# A minibinder against a DUF1203 domain-containing protein

The binder covers a patch of β-strands on a DUF1203 domain-containing protein, together with the loops around them. This surface mixes aliphatic and charged side chains with tyrosines and a glycine-containing stretch of strand.

Target sequence: MTTTFTPRPIAPDTLKRLRHTDDAGRPCVPFTDPEGGDPLRCCLRPARQGERIALVSYAPLRRWAAETGADPGAYDEQGPVFIHADLCEGPAPAPAEYPYVRPGALRTFRRYDAGGNIVGGRLLEVPEDTTAAFDEALTEAFADPRVALVHVRAVEYGCFHFEVRRPA

Starting binder, a helical design of 72 residues: LKKYKGFPYNPALLKKVSKEKKEKIRKIIERLSNLSPEEIEELVGLVIHNFPFVEYLSEEDIERIVEVYLSI

The two are predicted to dock like this:
């Protein structure tokens, strides 16, 4: 059983840049994760104890807009994400679960149109059947034909988790 | 604790949120906390910054978000 929608990691070419200079223009400063558990956006899994990681500023909407020709204007934003400091295998193919899910967590689904404008959003308290809940929330978002892109975020610090693009 | 103090204000995002929704957020924070007026405005700004789609959220959803931020 796999997810209905594809969570997207940070692109490999973008990761190369972030491992040198992040989206705020700051140098990448790697460290060893002593406890593990930090949500890695390069491979869409939590870090294992002892992995070499970095906390970098990343602008997901800006990067998407650069690929698509959109101009998000004031909706452009950047914030902290964890990545592997070294090359990694990327996300597992055909995942059974959405990244970083846990029952009881709060997640938001920010909906963007093709121009990068916000056109909707939803708060979800994640139930025990996490995959079904995310599939339903994303199906609801893409039922609106304006929606080209969904960002999934945590509530606690507003952190970007992953994006889902409208399926072809 | 102090990680929210001085959080960057984005006036363009604040302008896109209705006066009615901003006041609703203020009243929720007032009901759930003993924050000063200055602290309330900082938290309103933080909520709008992190949830620029707040116009699409119910009052109940906004309460859940505020409760999280007050508990951190």
């Amino acid at each position: 059983m796999t997810t209905t929608f594809t969570p997207r990691p940070i692109a490999p070419d973008t990761l190369k840049r972030l491992r040198h200079t992040d989206d705020a223009g700051r140098p990448c400063v790697p460290f060893t994760d002593p406890e593990g558990g930090d949500p890695l956006r390069c491979c869409l899994r939590p870090a294992r104890q002892g992995e070499r990681i970095a906390l970098v500023s990343y602008a997901p909407l800006r990067r998407w807009a650069a690929e698509t020709g959109a101009d998000p204007g004031a909706y452009d934003e950047q914030g902290p994400v964890f990545i592997h400091a070294d090359l990694c295998e990327g996300p597992a193919p055909a995942p059974a679960e959405y990244p970083y899910v846990r029952p009881g967590a709060l997640r938001t689904f920010r909906r963007y149109d093709a121009g990068g404008n916000i056109v909707g959003g939803r708060l979800l308290e994640v139930p025990e059947d996490t995959t079904a809940a995310f599939d339903e929330a994303l199906t609801e978002a893409f039922a609106d034909p304006r929606v080209a892109l969904v960002h999934v975020r945590a509530v606690e610090y507003g952190c970007f988790h992953f994006e889902v693009r409208r399926p072809a | 604790l102090k990680k929210y103090k001085g959080f960057p204000y984005n006036p363009a995002l604040l302008k896109k949120v209705s006066k009615e929704k901003k006041e609703k957020i203020r009243k929720i924070i007032e009901r759930l906390s003993n924050l000063s007026p200055e602290e309330i405005e900082e938290l309103v700004g933080l909520v709008i910054h992190n949830f620029p789609f707040v116009e699409y959220l119910s009052e109940e959803d906004i309460e859940r978000i505020v409760e999280v931020y007050l508990s951190i």

All structures and changes in binding described here come from a computational assessment of predicted complexes, and none is measured. Each variant is made from the best design so far, called the reference, and compared with it. Mutations always refer to the binder.

## The strand surface and the Val155 loop

R64E is expected to reduce affinity sharply. In the starting design, Arg64 of binder helix 5 rests against target Leu106, while the variant cannot be placed reliably on the target. Target Glu125 lies nearby, so repulsion between acidic side chains is a plausible cause.

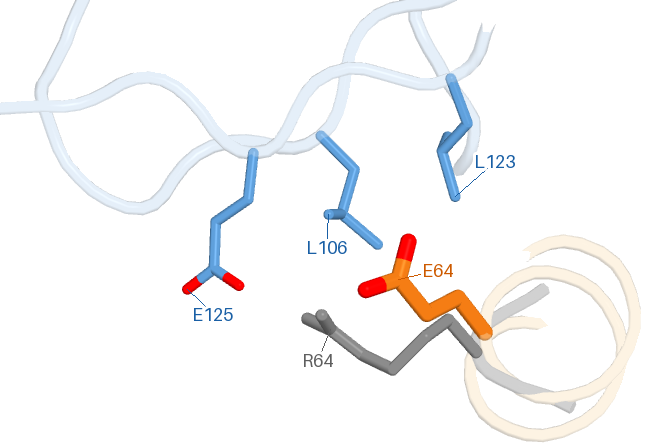
R64E laid onto the earlier pose near target Leu106, Leu123 and Glu125, with the old side chain gray, the new one orange and target residues blue. In every panel, a dashed line is a polar contact in that particular model; the text goes by what most predictions agree on, which may be fewer bonds.

Y4W with Y56L also brings a large drop in predicted affinity. The binder's loop residue Tyr4 only grazes target Tyr157, whereas Tyr56, in helix 4, lies over target Val119 and Gly120. The variant has no dependable binding mode, and the effects of the bigger ring at 4 and the missing ring at 56 cannot be separated.

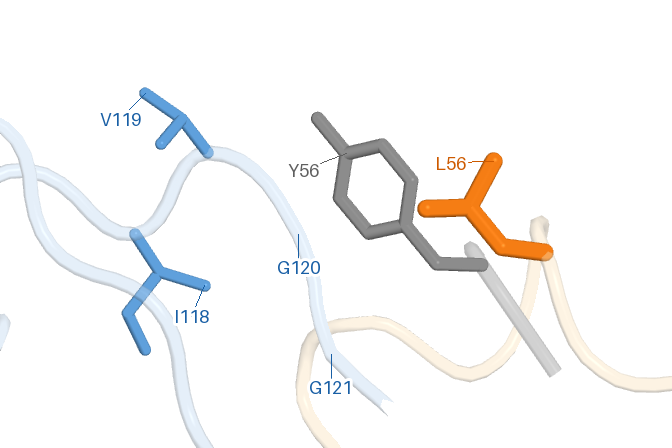
Y56L beside target Ile118, Val119, Gly120 and Gly121.

N50L is expected to enhance affinity, and the variant becomes the reference. This helix 3 position keeps its backbone hydrogen bond to target Arg110, and its packing shifts from target Gly158 to Tyr157. Binder Tyr69 also gains a hydrogen bond to the Gly158 backbone. A nonpolar side chain may help the binder settle against this loop.

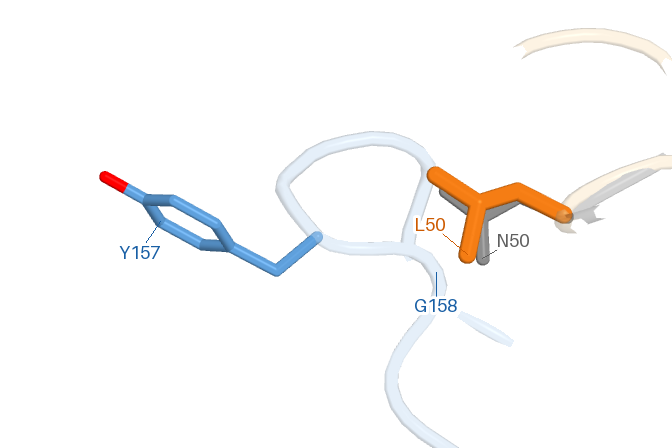
N50L next to target Tyr157 and Gly158.

Y69F, in helix 5, is expected to reduce affinity. Phenylalanine still touches target Val155 but lacks the hydroxyl through which tyrosine bonds to the backbone of target Val155, Tyr157 and Gly158. New hydrogen bonds from binder Lys3 and Tyr4 to target Tyr157 apparently do not compensate, suggesting that the hydroxyl helps anchor the helix.

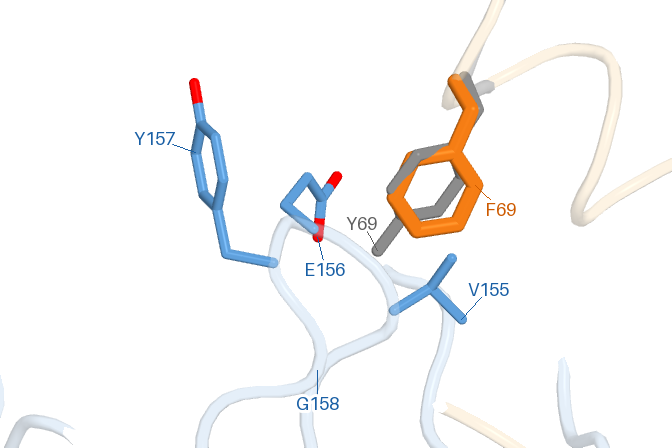
Y69F against the target loop from Val155 to Gly158.

Combining K16M and Y56T lowers predicted affinity greatly. In helix 1, methionine gives up most of the contact that Lys16 has with target Tyr75. Binder Thr56 finds a hydrogen bond to the backbone of target Gly121, but no longer covers Val119 and Gly120. Lost packing at either site could be responsible.

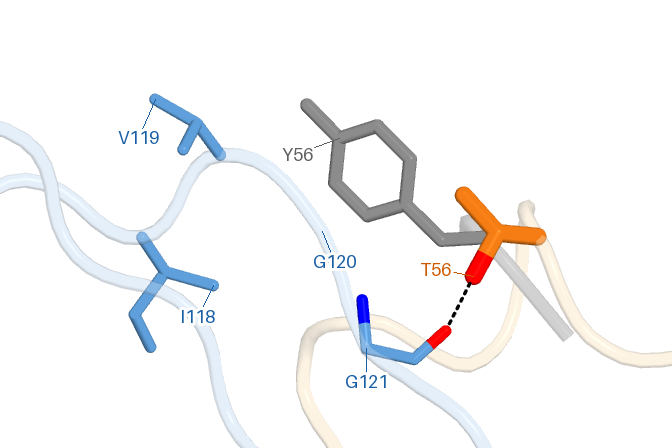
Y56T alongside target Ile118 through Gly121.

## Around target Arg110 and Leu123

F53E is expected to enhance affinity and is carried forward with N50L. Phe53 of binder helix 4 lies against target Thr108, Arg110 and Gly121. Glutamate stays against Arg110, forms a salt bridge with it and hydrogen-bonds to Thr108, so a carboxylate seems to suit this polar spot better than a ring. Elsewhere, binder Tyr56 gains packing and a backbone hydrogen bond at target Ile118, and binder Phe51 reaches target Gly158, while binder Leu50 loses touch with target Tyr157.

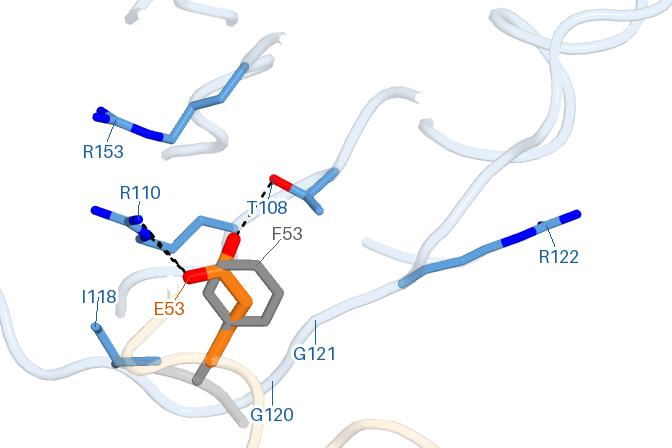
F53E among target residues including Thr108, Arg110 and Gly121.

R64K leaves predicted affinity about unchanged, and the reference keeps arginine. By this stage binder Arg64 contacts target Leu106 and Leu123 and forms a salt bridge with Glu125. Lysine, also long and positively charged, reproduces these interactions, which probably explains the similar result.

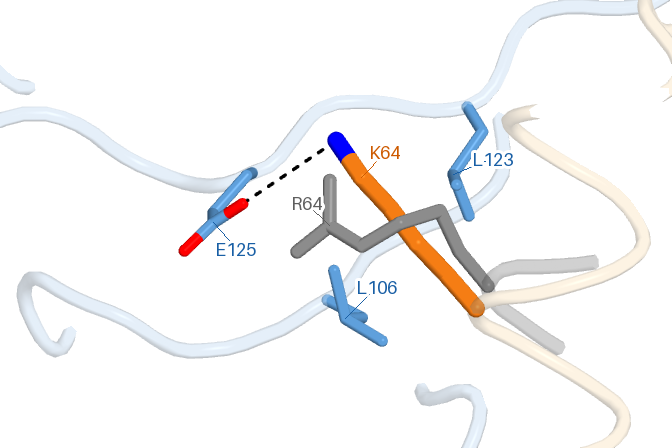
R64K with target Leu106, Leu123 and Glu125.

Y56V plus R64M is expected to reduce affinity substantially. Valine retains the contact with target Gly120 but loses Ile118 and Val119, including the hydrogen bond to the Ile118 backbone. Methionine stays on the target leucines without the salt bridge to Glu125. The shrunken footprint at 56 is a reasonable suspect, though this pair does not isolate it.

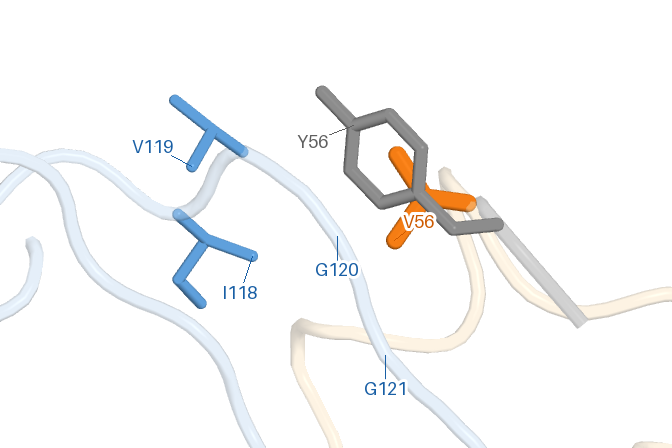
Y56V by target Ile118, Val119 and Gly120.

A large loss of affinity is predicted for P52D with E53S. Binder Pro52 sits against target Arg110 and Ile118, and its neighbour Glu53 engages target Thr108 and Arg110. The variant yields no trustworthy complex. Serine cannot supply a salt bridge, and replacing proline may cost both packing and rigidity at the start of helix 4.

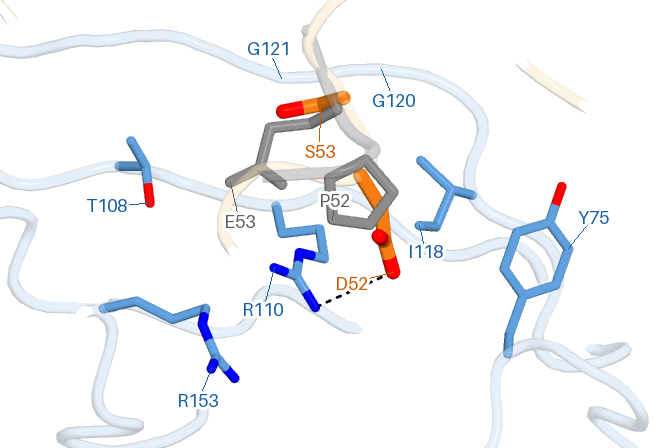
P52D and E53S near target Tyr75, Thr108, Arg110 and Ile118.

D61L and V68M together, both in helix 5, are expected to reduce affinity markedly. Leucine touches target Leu123 as aspartate does, and methionine extends from target Val155 to Leu106 and Glu156. Their binder neighbours adjust: Leu57 and Ile65 pick up target Leu123, Arg64 loses it, and Tyr69 loses its bond to the target Tyr157 backbone. These mixed changes do not explain so large a drop.

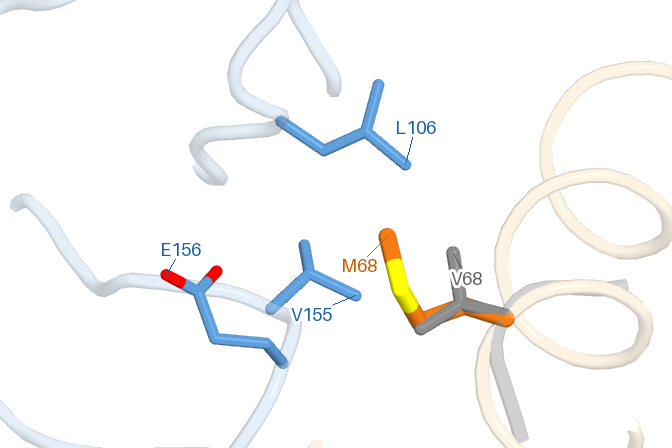
V68M facing target Leu106, Val155 and Glu156.

## The outer loops and the strands between them

Y4M has essentially no effect on predicted affinity and is not kept. In the reference, binder Tyr4 leans on target Tyr157, whereas methionine makes no lasting contact with the target. This aromatic contact therefore appears dispensable.

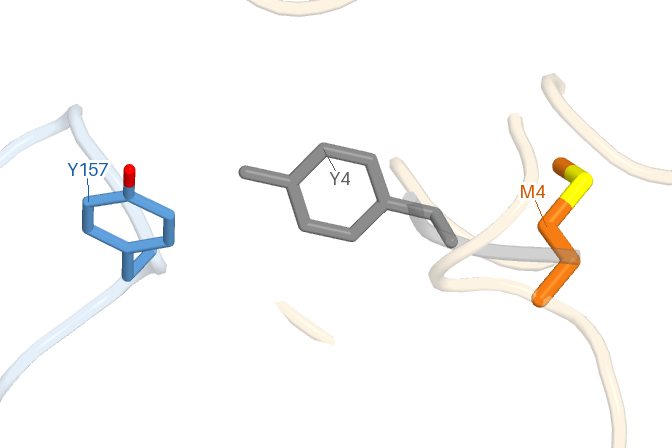
Y4M near target Tyr157.

With R64L, expected affinity again stays about level, and the reference stands. Leucine only skims target Leu106 and Leu123 and cannot pair with Glu125, while binder Ile65 gains contact with Leu123. Binder Phe51 leaves target Thr108, and binder Tyr69 loses its bond to target Tyr157. The salt bridge seems optional, so the R64E result more likely reflects an added negative charge than a missing positive one.

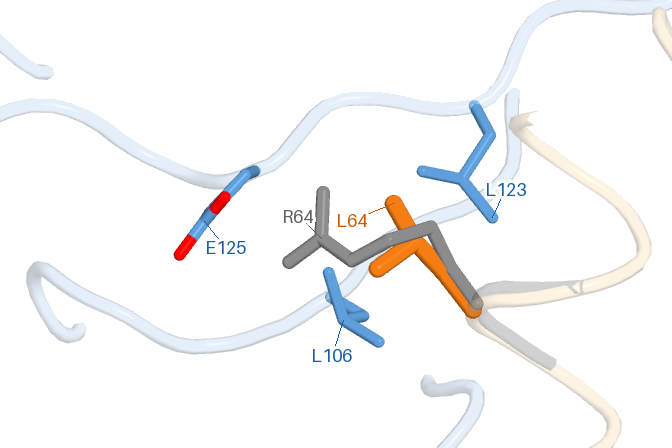
R64L opposite target Leu106, Leu123 and Glu125.

A12M with I65Y is expected to reduce affinity strongly. Position 12, in helix 1, hardly reaches target Ala74 with either side chain. In helix 5, Tyr65 keeps isoleucine's contact with target Val155 and adds Leu123 and a hydrogen bond to Thr108. However, binder Tyr69 loses its packing against Val155 and its bonds to the backbone of target Tyr157 and Gly158. The bulkier residue at 65 may displace it, although neither mutation is tested alone.

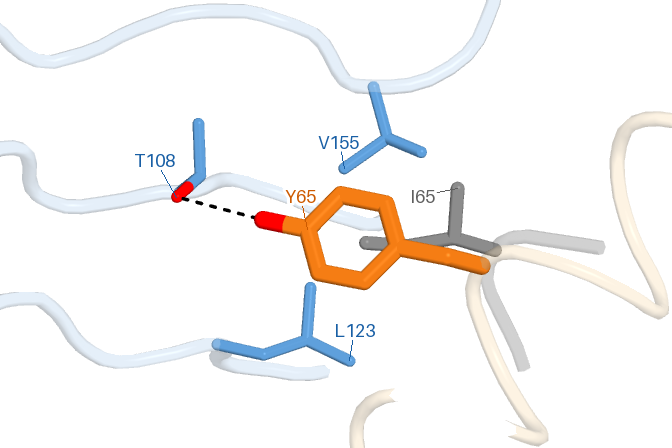
I65Y amid target Thr108, Leu123 and Val155.

Predicted affinity falls steeply with E53W. Tryptophan removes the carboxylate that engages target Thr108 and Arg110, and no reliable placement of the binder emerges. As phenylalanine also fares worse than glutamate, the site seems to prefer a negative charge, and the larger indole may not fit.

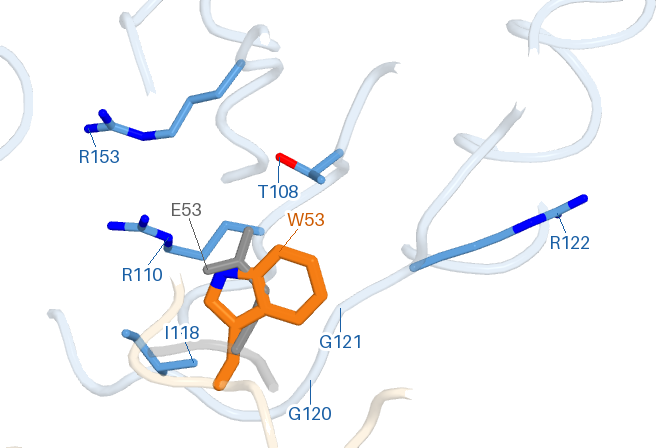
E53W surrounded by target Thr108, Arg110, Ile118 and Arg153.

K16Y is expected to be roughly neutral for affinity and is not adopted. Tyrosine preserves the contact with target Tyr75 and reaches Ile118, bonding to its backbone, while binder Asn10 and Ala12 gain contacts with target Asp76 and Ala74. Meanwhile binder Tyr56 loses its own packing and hydrogen bond at Ile118, so the gains and losses may cancel.

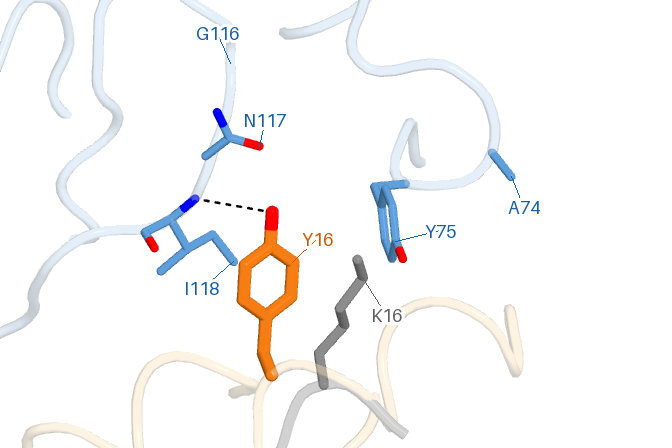
K16Y with target Ala74, Tyr75 and Gly116 through Ile118.

The pair E53F and Y56F is expected to reduce affinity by a wide margin. Binder Phe53 lies against target Thr108, Arg110 and Gly121 without glutamate's polar bonds. Binder Phe56 still covers target Val119 and Gly120 but loses both packing and hydrogen bonding at Ile118. Undoing F53E probably accounts for some of the decline, and the cost of the missing hydroxyl remains uncertain.

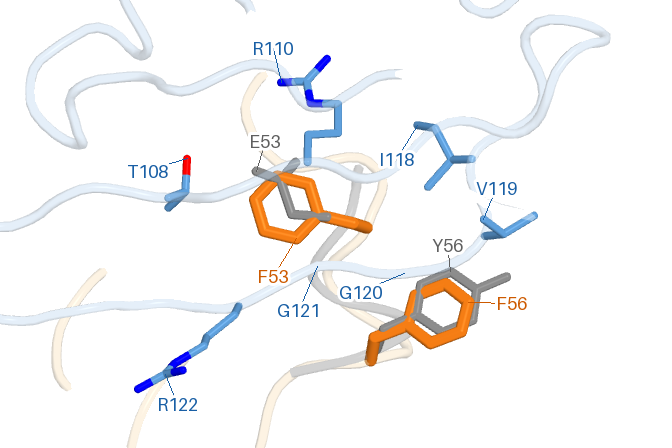
E53F and Y56F over target Thr108, Arg110 and Ile118 through Arg122.

Y4L with A12E is expected to enhance affinity, and both mutations enter the reference. Leucine gives up tyrosine's contact with target Tyr157, and glutamate, like alanine, scarcely meets target Ala74. Binder Phe51 also leaves target Thr108, and binder Tyr69 loses its bond to the Tyr157 backbone. The contacts do not explain the gain, and neither mutation can be credited alone.

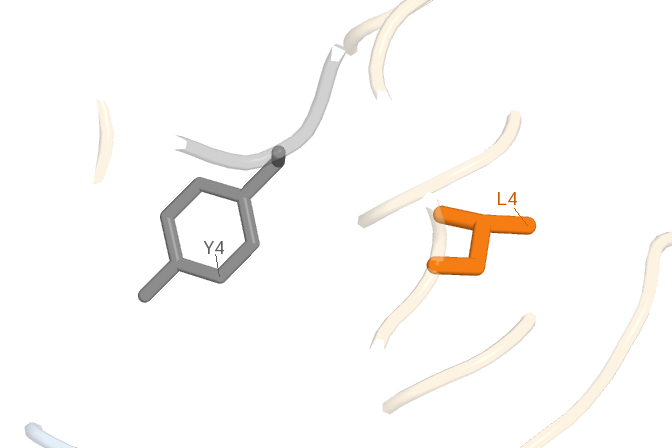
Y4L, with the earlier binder laid onto the new pose.

For E12Y with L50S, a large reduction in affinity is predicted. Binder Tyr12 gains contact with target Ala74 and Tyr75, and binder Ser50 keeps the backbone hydrogen bond to target Arg110. Some packing is added elsewhere, but binder Tyr56 loses its bond to the target Ile118 backbone. Given the N50L result, a polar side chain at 50 may be part of the cost, though the contacts offer no clear answer.

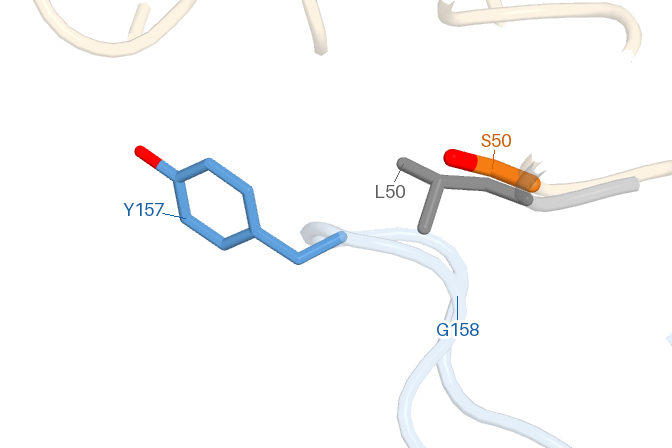
L50S beside target Tyr157 and Gly158.

## The interface as a whole

The best design carries Y4L, A12E, N50L and F53E. Its complex is modelled with confidence, and its predicted affinity is far above that of the start.

Final binder: LKKLKGFPYNPELLKKVSKEKKEKIRKIIERLSNLSPEEIEELVGLVIHLFPEVEYLSEEDIERIVEVYLSI

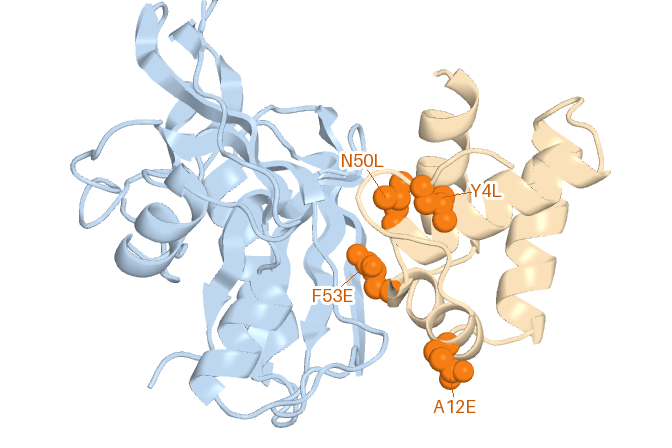
The whole final complex, with the target pale blue, the binder pale orange and side chains that differ from the start as orange spheres.

The predictions favor a binder that matches the target's polar groups as well as covering its nonpolar ones. Single mutations give the clearest support to glutamate at binder position 53, facing target Thr108 and Arg110, and to tyrosine at 69, bonding to the backbone of the target's Val155 loop. They also favor leucine over asparagine at 50. Binder Tyr56, over target Ile118 to Gly120, looks worth keeping, since every variant that replaces it fares much worse, although each carries another mutation. Similar but thinner evidence supports binder Pro52 and the compact aliphatic residues at 65 and 68.

There is more freedom at binder positions 4 and 16, and at 64, where arginine, lysine and leucine perform alike. The predictions argue against glutamate at 64, aromatic rings at 53 and removal of the hydroxyl at 69. They also suggest caution with extra bulk in helix 5, where added contacts need not bring higher predicted affinity.